# Side-chain replacements in a minibinder against NapD

The target is the chaperone NapD from Hyphomicrobiales. Its site is a face of β-strands, largely hydrophobic, with charged and polar side chains among them.

Target sequence: MTKSDTGVCGTNVCGVLVHALPARADEIARALEAIPGSELHAVLDGGRLIVTLEDTDTATALSGLETIHRTPGVVAAALVYHGFDPDRGPAAPHVMEA

Starting design, a helical minibinder of 84 residues: MMMSRRDMRRKAVEMGYIAYKLQDKYPNELKIIAKLGGAAEGLFQELVEKLMPEFRKEFPDESEEEIRRMAISSVTQRVIIAAN

Folding the sequences together gives this model.
């Protein structure tokens, strides 16, 4: 049993430096925020964006990275950090823990 | 090994800033690595070594092995960006 929502759940955490078309950086930032598990941290000069990705119930952080790569206006996306938290995330334990 | 998910998010963000700053400082080197691939292995390792102190400063509780893993991942992914 390699996949489980409750038994062996851990969470991948990824940091991504995105290189988007500079003129559309704010528009692209909003599109990236729609990706499950994403969090936009910064919009920097030259269309560079700092984004984090985490696993969710429906999507992995690495699948989110694939979505970033395919987002119109994204020239490149670099995975600059990948960590794995073996503990369950707050989203799952806080829902039905009681 | 006391990494909470919040600590991982913080580290992920700091790695983004480090990668961003290195892009500005070493744009020609990254483009050379992207064009030459394996032939630029020495330059790749040089960039990794330059990143190590920044990661140690930002994540002082991490092991050297983890810091090296971060630096290698960071340079590897920036080569992809520089190739565009």
């Amino acid at each position: 049993m390699t996949k489980s929502d409750t038994g062996v759940c851990g969470t991948n955490v990824c940091g991504v430096l995105v290189h988007a078309l500079p003129a559309r950086a704010d528009e692209i930032a909003r599109a990236l925020e729609a990706i499950p598990g994403s969090e936009l941290h910064a919009v920097l000069d030259g269309g560079r964006l700092i984004v984090t990705l985490e696993d969710t119930d429906t999507a992995t952080a690495l699948s989110g990275l694939e979505t970033i790569h395919r987002t119109p206006g994204v020239v490149a996306a670099a995975l600059v950090y990948h960590g794995f938290d073996p503990d369950r995330g707050p989203a799952a334990p806080h829902v039905m823990e009681a | 090994m006391m990494m909470s998910r919040r600590d991982m998010r913080r580290k992920a963000v700091e790695m983004g800033y480090i990668a961003y700053k290195l892009q500005d400082k070493y744009p020609n080197e990254l483009k050379i690595i992207a064009k030459l691939g394996g032939a630029a292995e020495g330059l790749f390792q040089e960039l990794v070594e330059k990143l190590m102190p920044e990661f140690r400063k930002e994540f002082p509780d991490e092991s050297e092995e983890e810091i090296r893993r971060m630096a290698i991942s960071s340079v590897t992914q920036r080569v992809i960006i520089a190739a565009n």

The binder's helix 1 runs across the site, from NapD Val13, Glu54 and Tyr81 to NapD Leu17, Leu44 and Arg48. Helix 4 lies along NapD Ala76 to Leu79. All structures and binding outcomes here come from prediction, and none has been measured. Each step is compared with the working design, the best variant up to that point.

## Step 1: R5Y+M8K+A12Y+N84M

R5Y+M8K+A12Y+N84M is predicted to be severely damaging. The variant has no reliable bound model. In the working design, binder Arg5 forms salt bridges with NapD Glu54 and Asp85, and binder Met8 and Ala12 rest against NapD Tyr81. Lost charge pairing, a buried lysine and crowding are all possible causes.

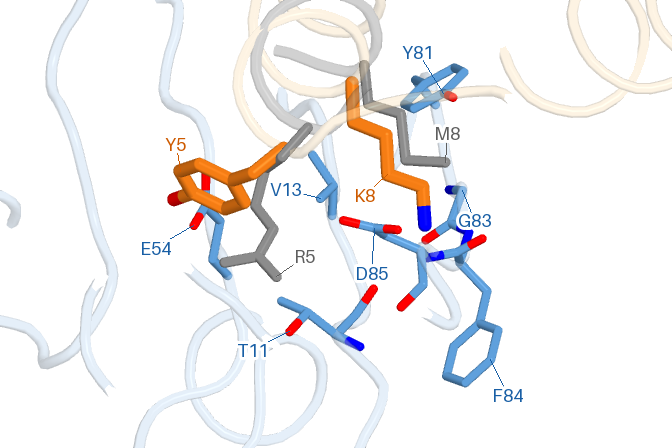
R5Y and M8K laid onto the earlier pose near NapD Val13, Glu54, Tyr81 and Asp85, with old side chains gray, new ones orange and target residues blue. Only one of the repeated predictions is pictured each time, with dashes for its possible hydrogen bonds; the description keeps to bonds found in a majority of the models.

## Step 2: M15L

M15L is predicted to be neutral, and methionine stays. Both side chains lie against NapD Val80 and Tyr81, so a hydrophobic residue of similar size appears to do the same job.

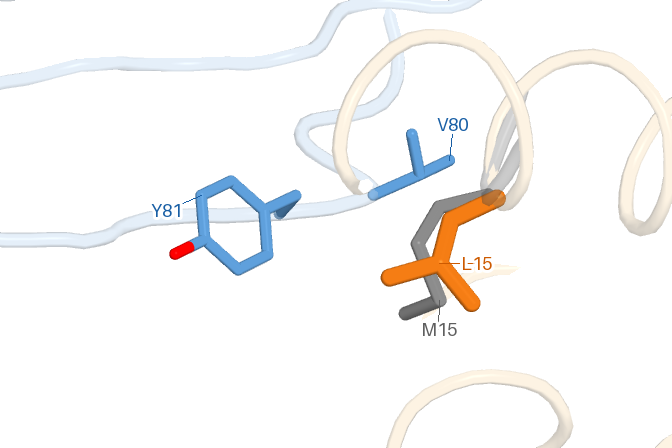
M15L beside NapD Val80 and Tyr81.

## Step 3: Q77L

In helix 4, Q77L is predicted to be tolerated, but brings no gain and is not kept. The glutamine contacts NapD Ala78 and Leu79 and hydrogen-bonds to the Leu79 backbone. Leucine only grazes NapD Val80, and binder Ile81 loses contact with NapD Ala76. The hydrogen bond therefore seems dispensable.

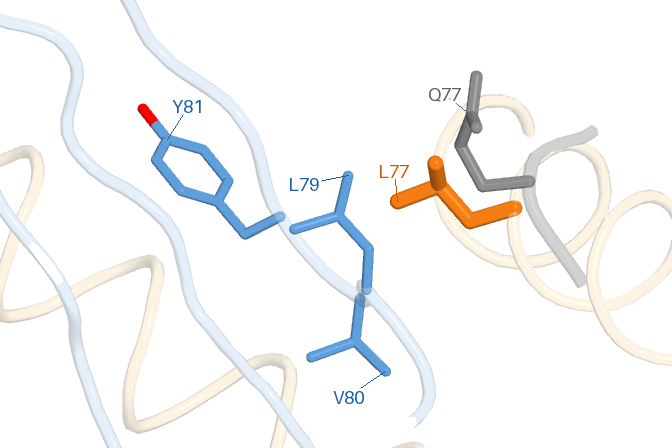
Q77L near NapD Leu79, Val80 and Tyr81, with the old binder laid onto the new pose.

## Step 4: A12F

The single replacement A12F is predicted to be strongly deleterious. Alanine's methyl group sits against NapD Tyr81, whereas the phenylalanine variant cannot be placed with confidence. Helix 1 probably lies too close to the strands here to admit a ring.

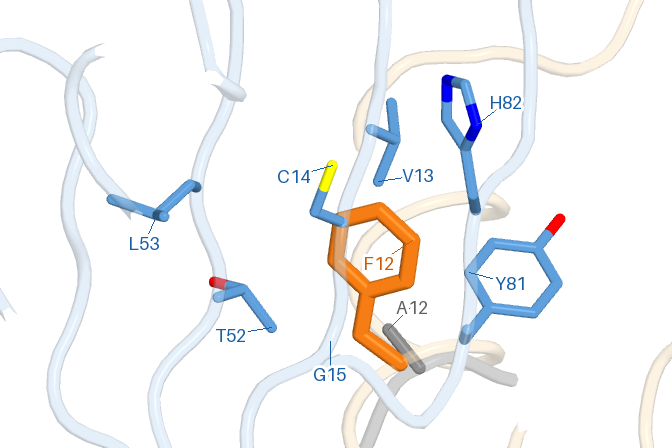
A12F laid onto the earlier pose, near NapD Val13, Gly15 and Tyr81.

## Step 5: M8R+R9G+A12V+V13I

Together, M8R+R9G+A12V+V13I are predicted to be highly damaging, and no dependable complex emerges. The set puts a charge where binder Met8 meets NapD Val13 and Phe84, removes binder Arg9's salt bridge to NapD Glu54, and enlarges the side chains facing NapD Tyr81 and His41. Their separate effects are unknown.

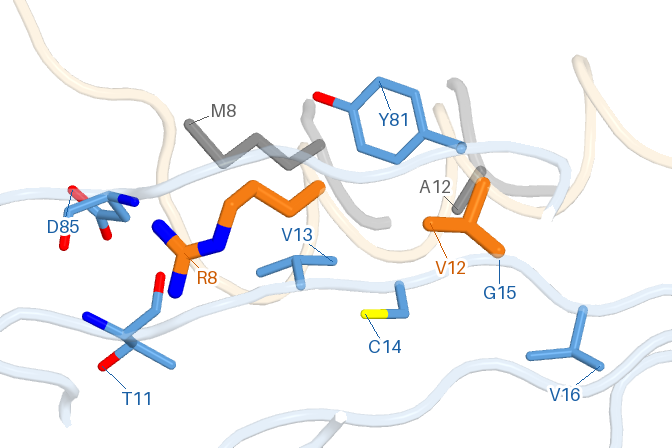
M8R and A12V laid onto the earlier pose, near NapD Val13, Gly15 and Tyr81.

## Step 6: R5Y+V13N+Q23D+N84I

The prediction for R5Y+V13N+Q23D+N84I is strongly deleterious, with the binding mode unresolved. Besides removing binder Arg5's salt bridges, the set puts a polar group in place of the valine touching NapD His41 and shortens the side chain that hydrogen-bonds to NapD Arg48. No single replacement can be blamed.

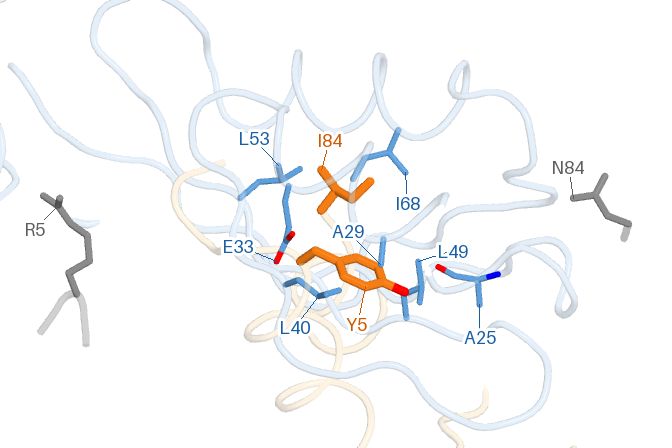
R5Y and N84I laid onto the earlier pose, with NapD Ala25, Glu33, Leu40 and Leu53 among the residues drawn.

## Step 7: Q77A

Q77A is predicted to be beneficial and enters the working design. Alanine gives up glutamine's contacts with NapD Ala78 and Leu79 and settles against NapD Val80. Elsewhere, binder Tyr17 gains NapD Ala42, while binder Tyr20 loses NapD Leu17. Since leucine brings no gain here, small size is the likelier advantage, perhaps letting helix 4 seat more comfortably.

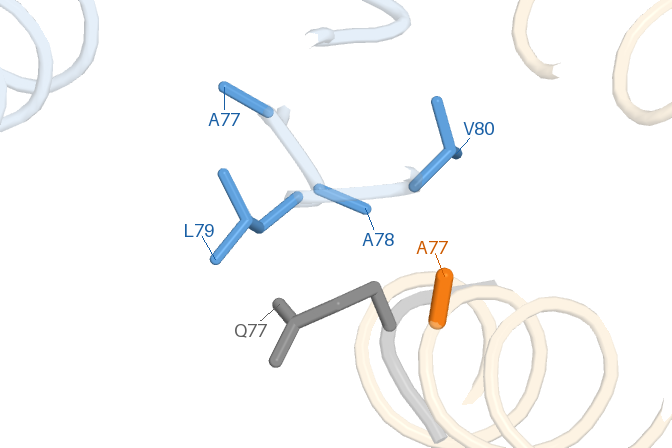
Q77A beside NapD Ala78, Leu79 and Val80.

## Step 8: M3W+Y17V

The pair M3W+Y17V is predicted to be neutral and is not carried forward. Binder Met3 only brushes NapD Tyr81, and tryptophan finds no lasting contact. At binder position 17, valine keeps NapD Ile50 but loses Ala42 and Leu44, suggesting that tyrosine's full reach is not essential.

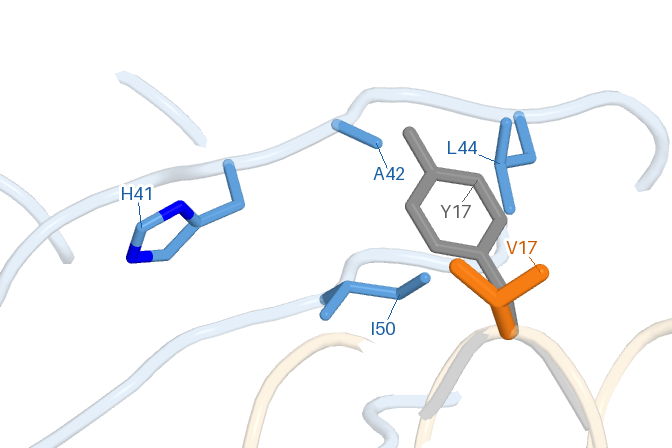
Y17V near NapD His41, Ala42, Leu44 and Ile50.

## Step 9: M8N+R9H+G16W+A19V

M8N+R9H+G16W+A19V is predicted to be very damaging. With no trustworthy placement, the cause can only be inferred. Binder Met8's hydrophobic bulk and Arg9's charge are removed, and tryptophan may not fit where binder Gly16 lightly touches NapD Leu17, Ile50 and Val80.

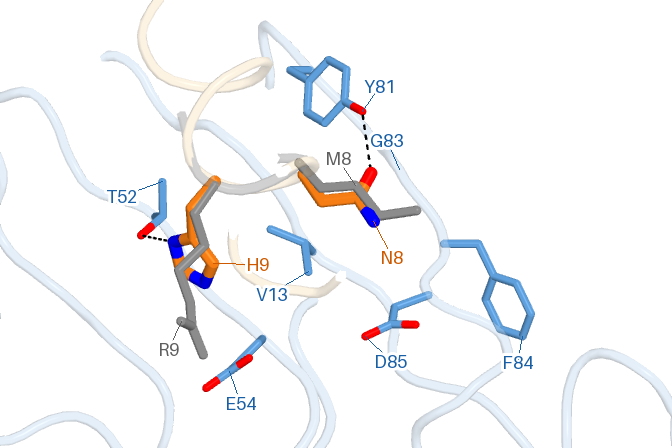
M8N and R9H near NapD Val13, Glu54 and Tyr81.

## Step 10: R5Y+G16F

R5Y+G16F is predicted to be sharply deleterious and yields no convincing bound arrangement. Tyrosine cannot reproduce binder Arg5's salt bridge to NapD Asp85, and a ring replacing binder Gly16 could wedge the helix away from the strands. Either or both may be responsible.

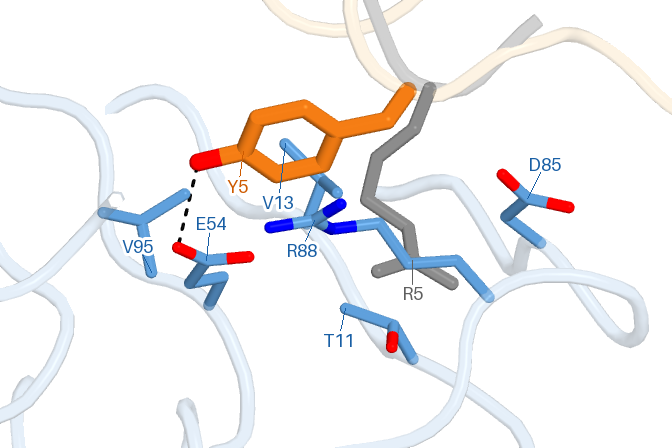
R5Y near NapD Thr11, Val13, Glu54 and Asp85.

## Step 11: A12E

On its own, A12E is predicted to be severely damaging. The working design holds alanine against NapD Tyr81, but the glutamate variant has no clear docking position. Burying a charge is costly, although the similar result with phenylalanine points to size as the shared problem.

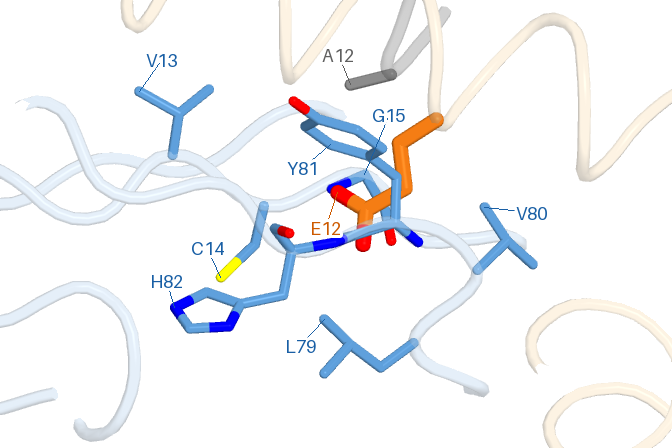
A12E laid onto the earlier pose, near NapD Val13, Gly15 and Tyr81.

## Step 12: R5N

R5N is predicted to be tolerated, with no gain, so arginine remains. Asparagine trades arginine's contacts, including a hydrogen bond to NapD Thr11 and the salt bridge to NapD Asp85, for a hydrogen bond to NapD Glu54. A positive charge thus seems optional here, and its loss alone is unlikely to explain the variants containing R5Y.

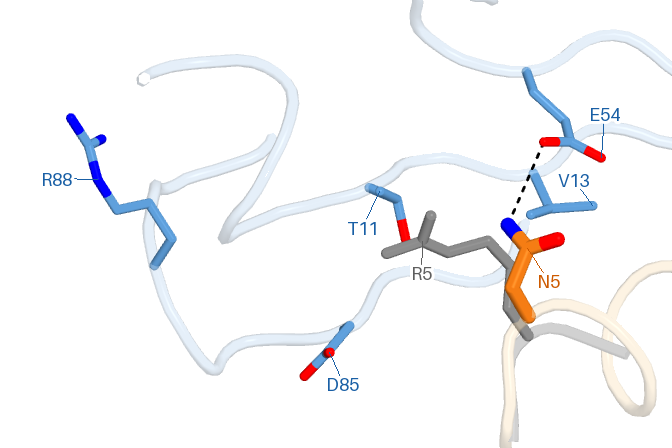
R5N near NapD Thr11, Glu54 and Asp85.

## Step 13: N84F

At the binder's C-terminus, N84F is predicted to be neutral and is set aside. Phenylalanine makes fuller contact with NapD Ala76 than asparagine does, but packing at a chain end apparently adds little.

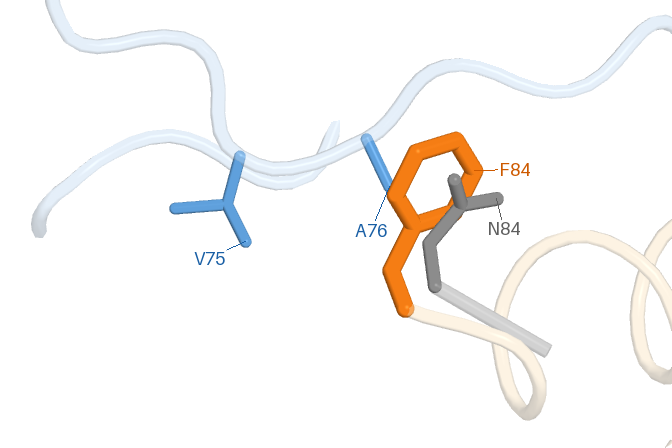
N84F beside NapD Val75 and Ala76.

## Step 14: M15W+Y20E

The combination M15W+Y20E is predicted to be strongly deleterious. Tryptophan keeps NapD Tyr81 but loses Val80, which binder Ala19 now contacts. Glutamate retains NapD Leu44, reaches Leu17 and forms a salt bridge with Arg48. Meanwhile, binder Met8 loses NapD Tyr81, and binder Gln23 loses its hydrogen bond to NapD Arg48. Tryptophan's bulk, or a carboxylate among leucines, may outweigh the new charge pair.

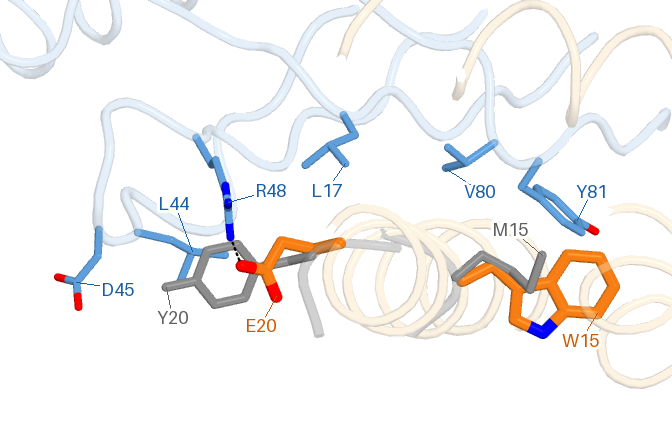
Y20E and M15W with NapD Leu17, Leu44, Arg48, Val80 and Tyr81.

## Step 15: M1S+M8I+Y20F+S74G

M1S+M8I+Y20F+S74G is predicted to be advantageous, and all four replacements join the working design. Binder positions 1 and 74 have no stable contact with NapD before or after, and isoleucine keeps the partners of binder Met8. Phenylalanine retains NapD Leu44 and Arg48 and adds Asp45. Binder Arg5 and Met70 gain packing against NapD Asp85 and Tyr81, respectively, while binder Gln23 loses its hydrogen bond to NapD Arg48. These shifts do not reveal which replacement helps.

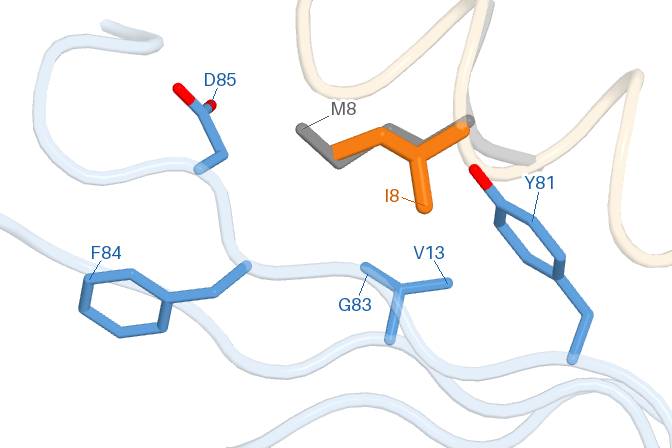
M8I among NapD Val13, Tyr81, Gly83, Phe84 and Asp85.

## Step 16: I8L+R78L

I8L+R78L is predicted to be highly beneficial, and both are kept. Binder Leu8 has the same partners as isoleucine. In helix 4, binder Arg78 sits close to the like charge of NapD Arg48, whereas leucine is uncharged and just skims NapD Leu17. Binder Phe20 gains NapD Leu17, His19 and Ile50, although binder Arg5 loses its hydrogen bond to NapD Thr11 and binder Met70 leaves NapD Tyr81. Relief of charge repulsion plausibly lets this end of the interface close, but neither replacement is tested alone.

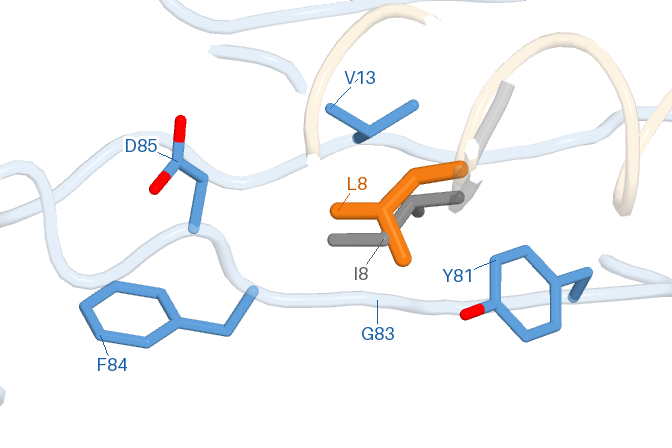
I8L among NapD Val13, Tyr81, Gly83, Phe84 and Asp85.

## The resulting design: M1S+M8L+Y20F+S74G+Q77A+R78L

The variant from step 16 is the best overall. It is predicted to bind far better than the start, with a confidently modelled interface.

Final sequence: SMMSRRDLRRKAVEMGYIAFKLQDKYPNELKIIAKLGGAAEGLFQELVEKLMPEFRKEFPDESEEEIRRMAISGVTALVIIAAN

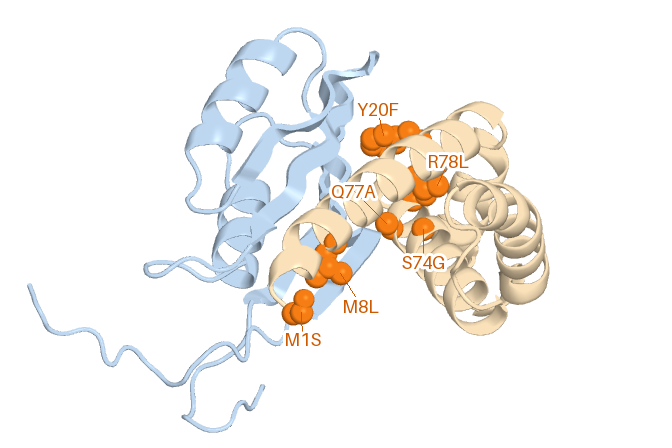
The whole final complex, with NapD pale blue, the binder pale orange and side chains that differ from the start as orange spheres.

## What NapD wants from a binder

The predictions favor a hydrophobic stripe along binder helix 1. Medium-sized side chains suit positions 8 and 15, around NapD Tyr81, and phenylalanine suits position 20, among NapD Leu17, Leu44 and Ile50. Position 12 is best left as alanine. Position 16 probably also needs to stay small, though it is only changed in combination. Binder Arg5, Arg9 and Asp24 flank the stripe, pairing with NapD Asp85, Glu54 and Arg48, respectively, and position 5 also accepts asparagine.

On helix 4, the predictions favor alanine at 77 and, with less certainty, an uncharged residue at 78, while binder Ile80 and Ile81 cover NapD Ala78. They disfavor bulk where helix 1 approaches the strands. They also suggest avoiding charged or polar groups at binder positions 8 and 20, and positive charge beside NapD Arg48.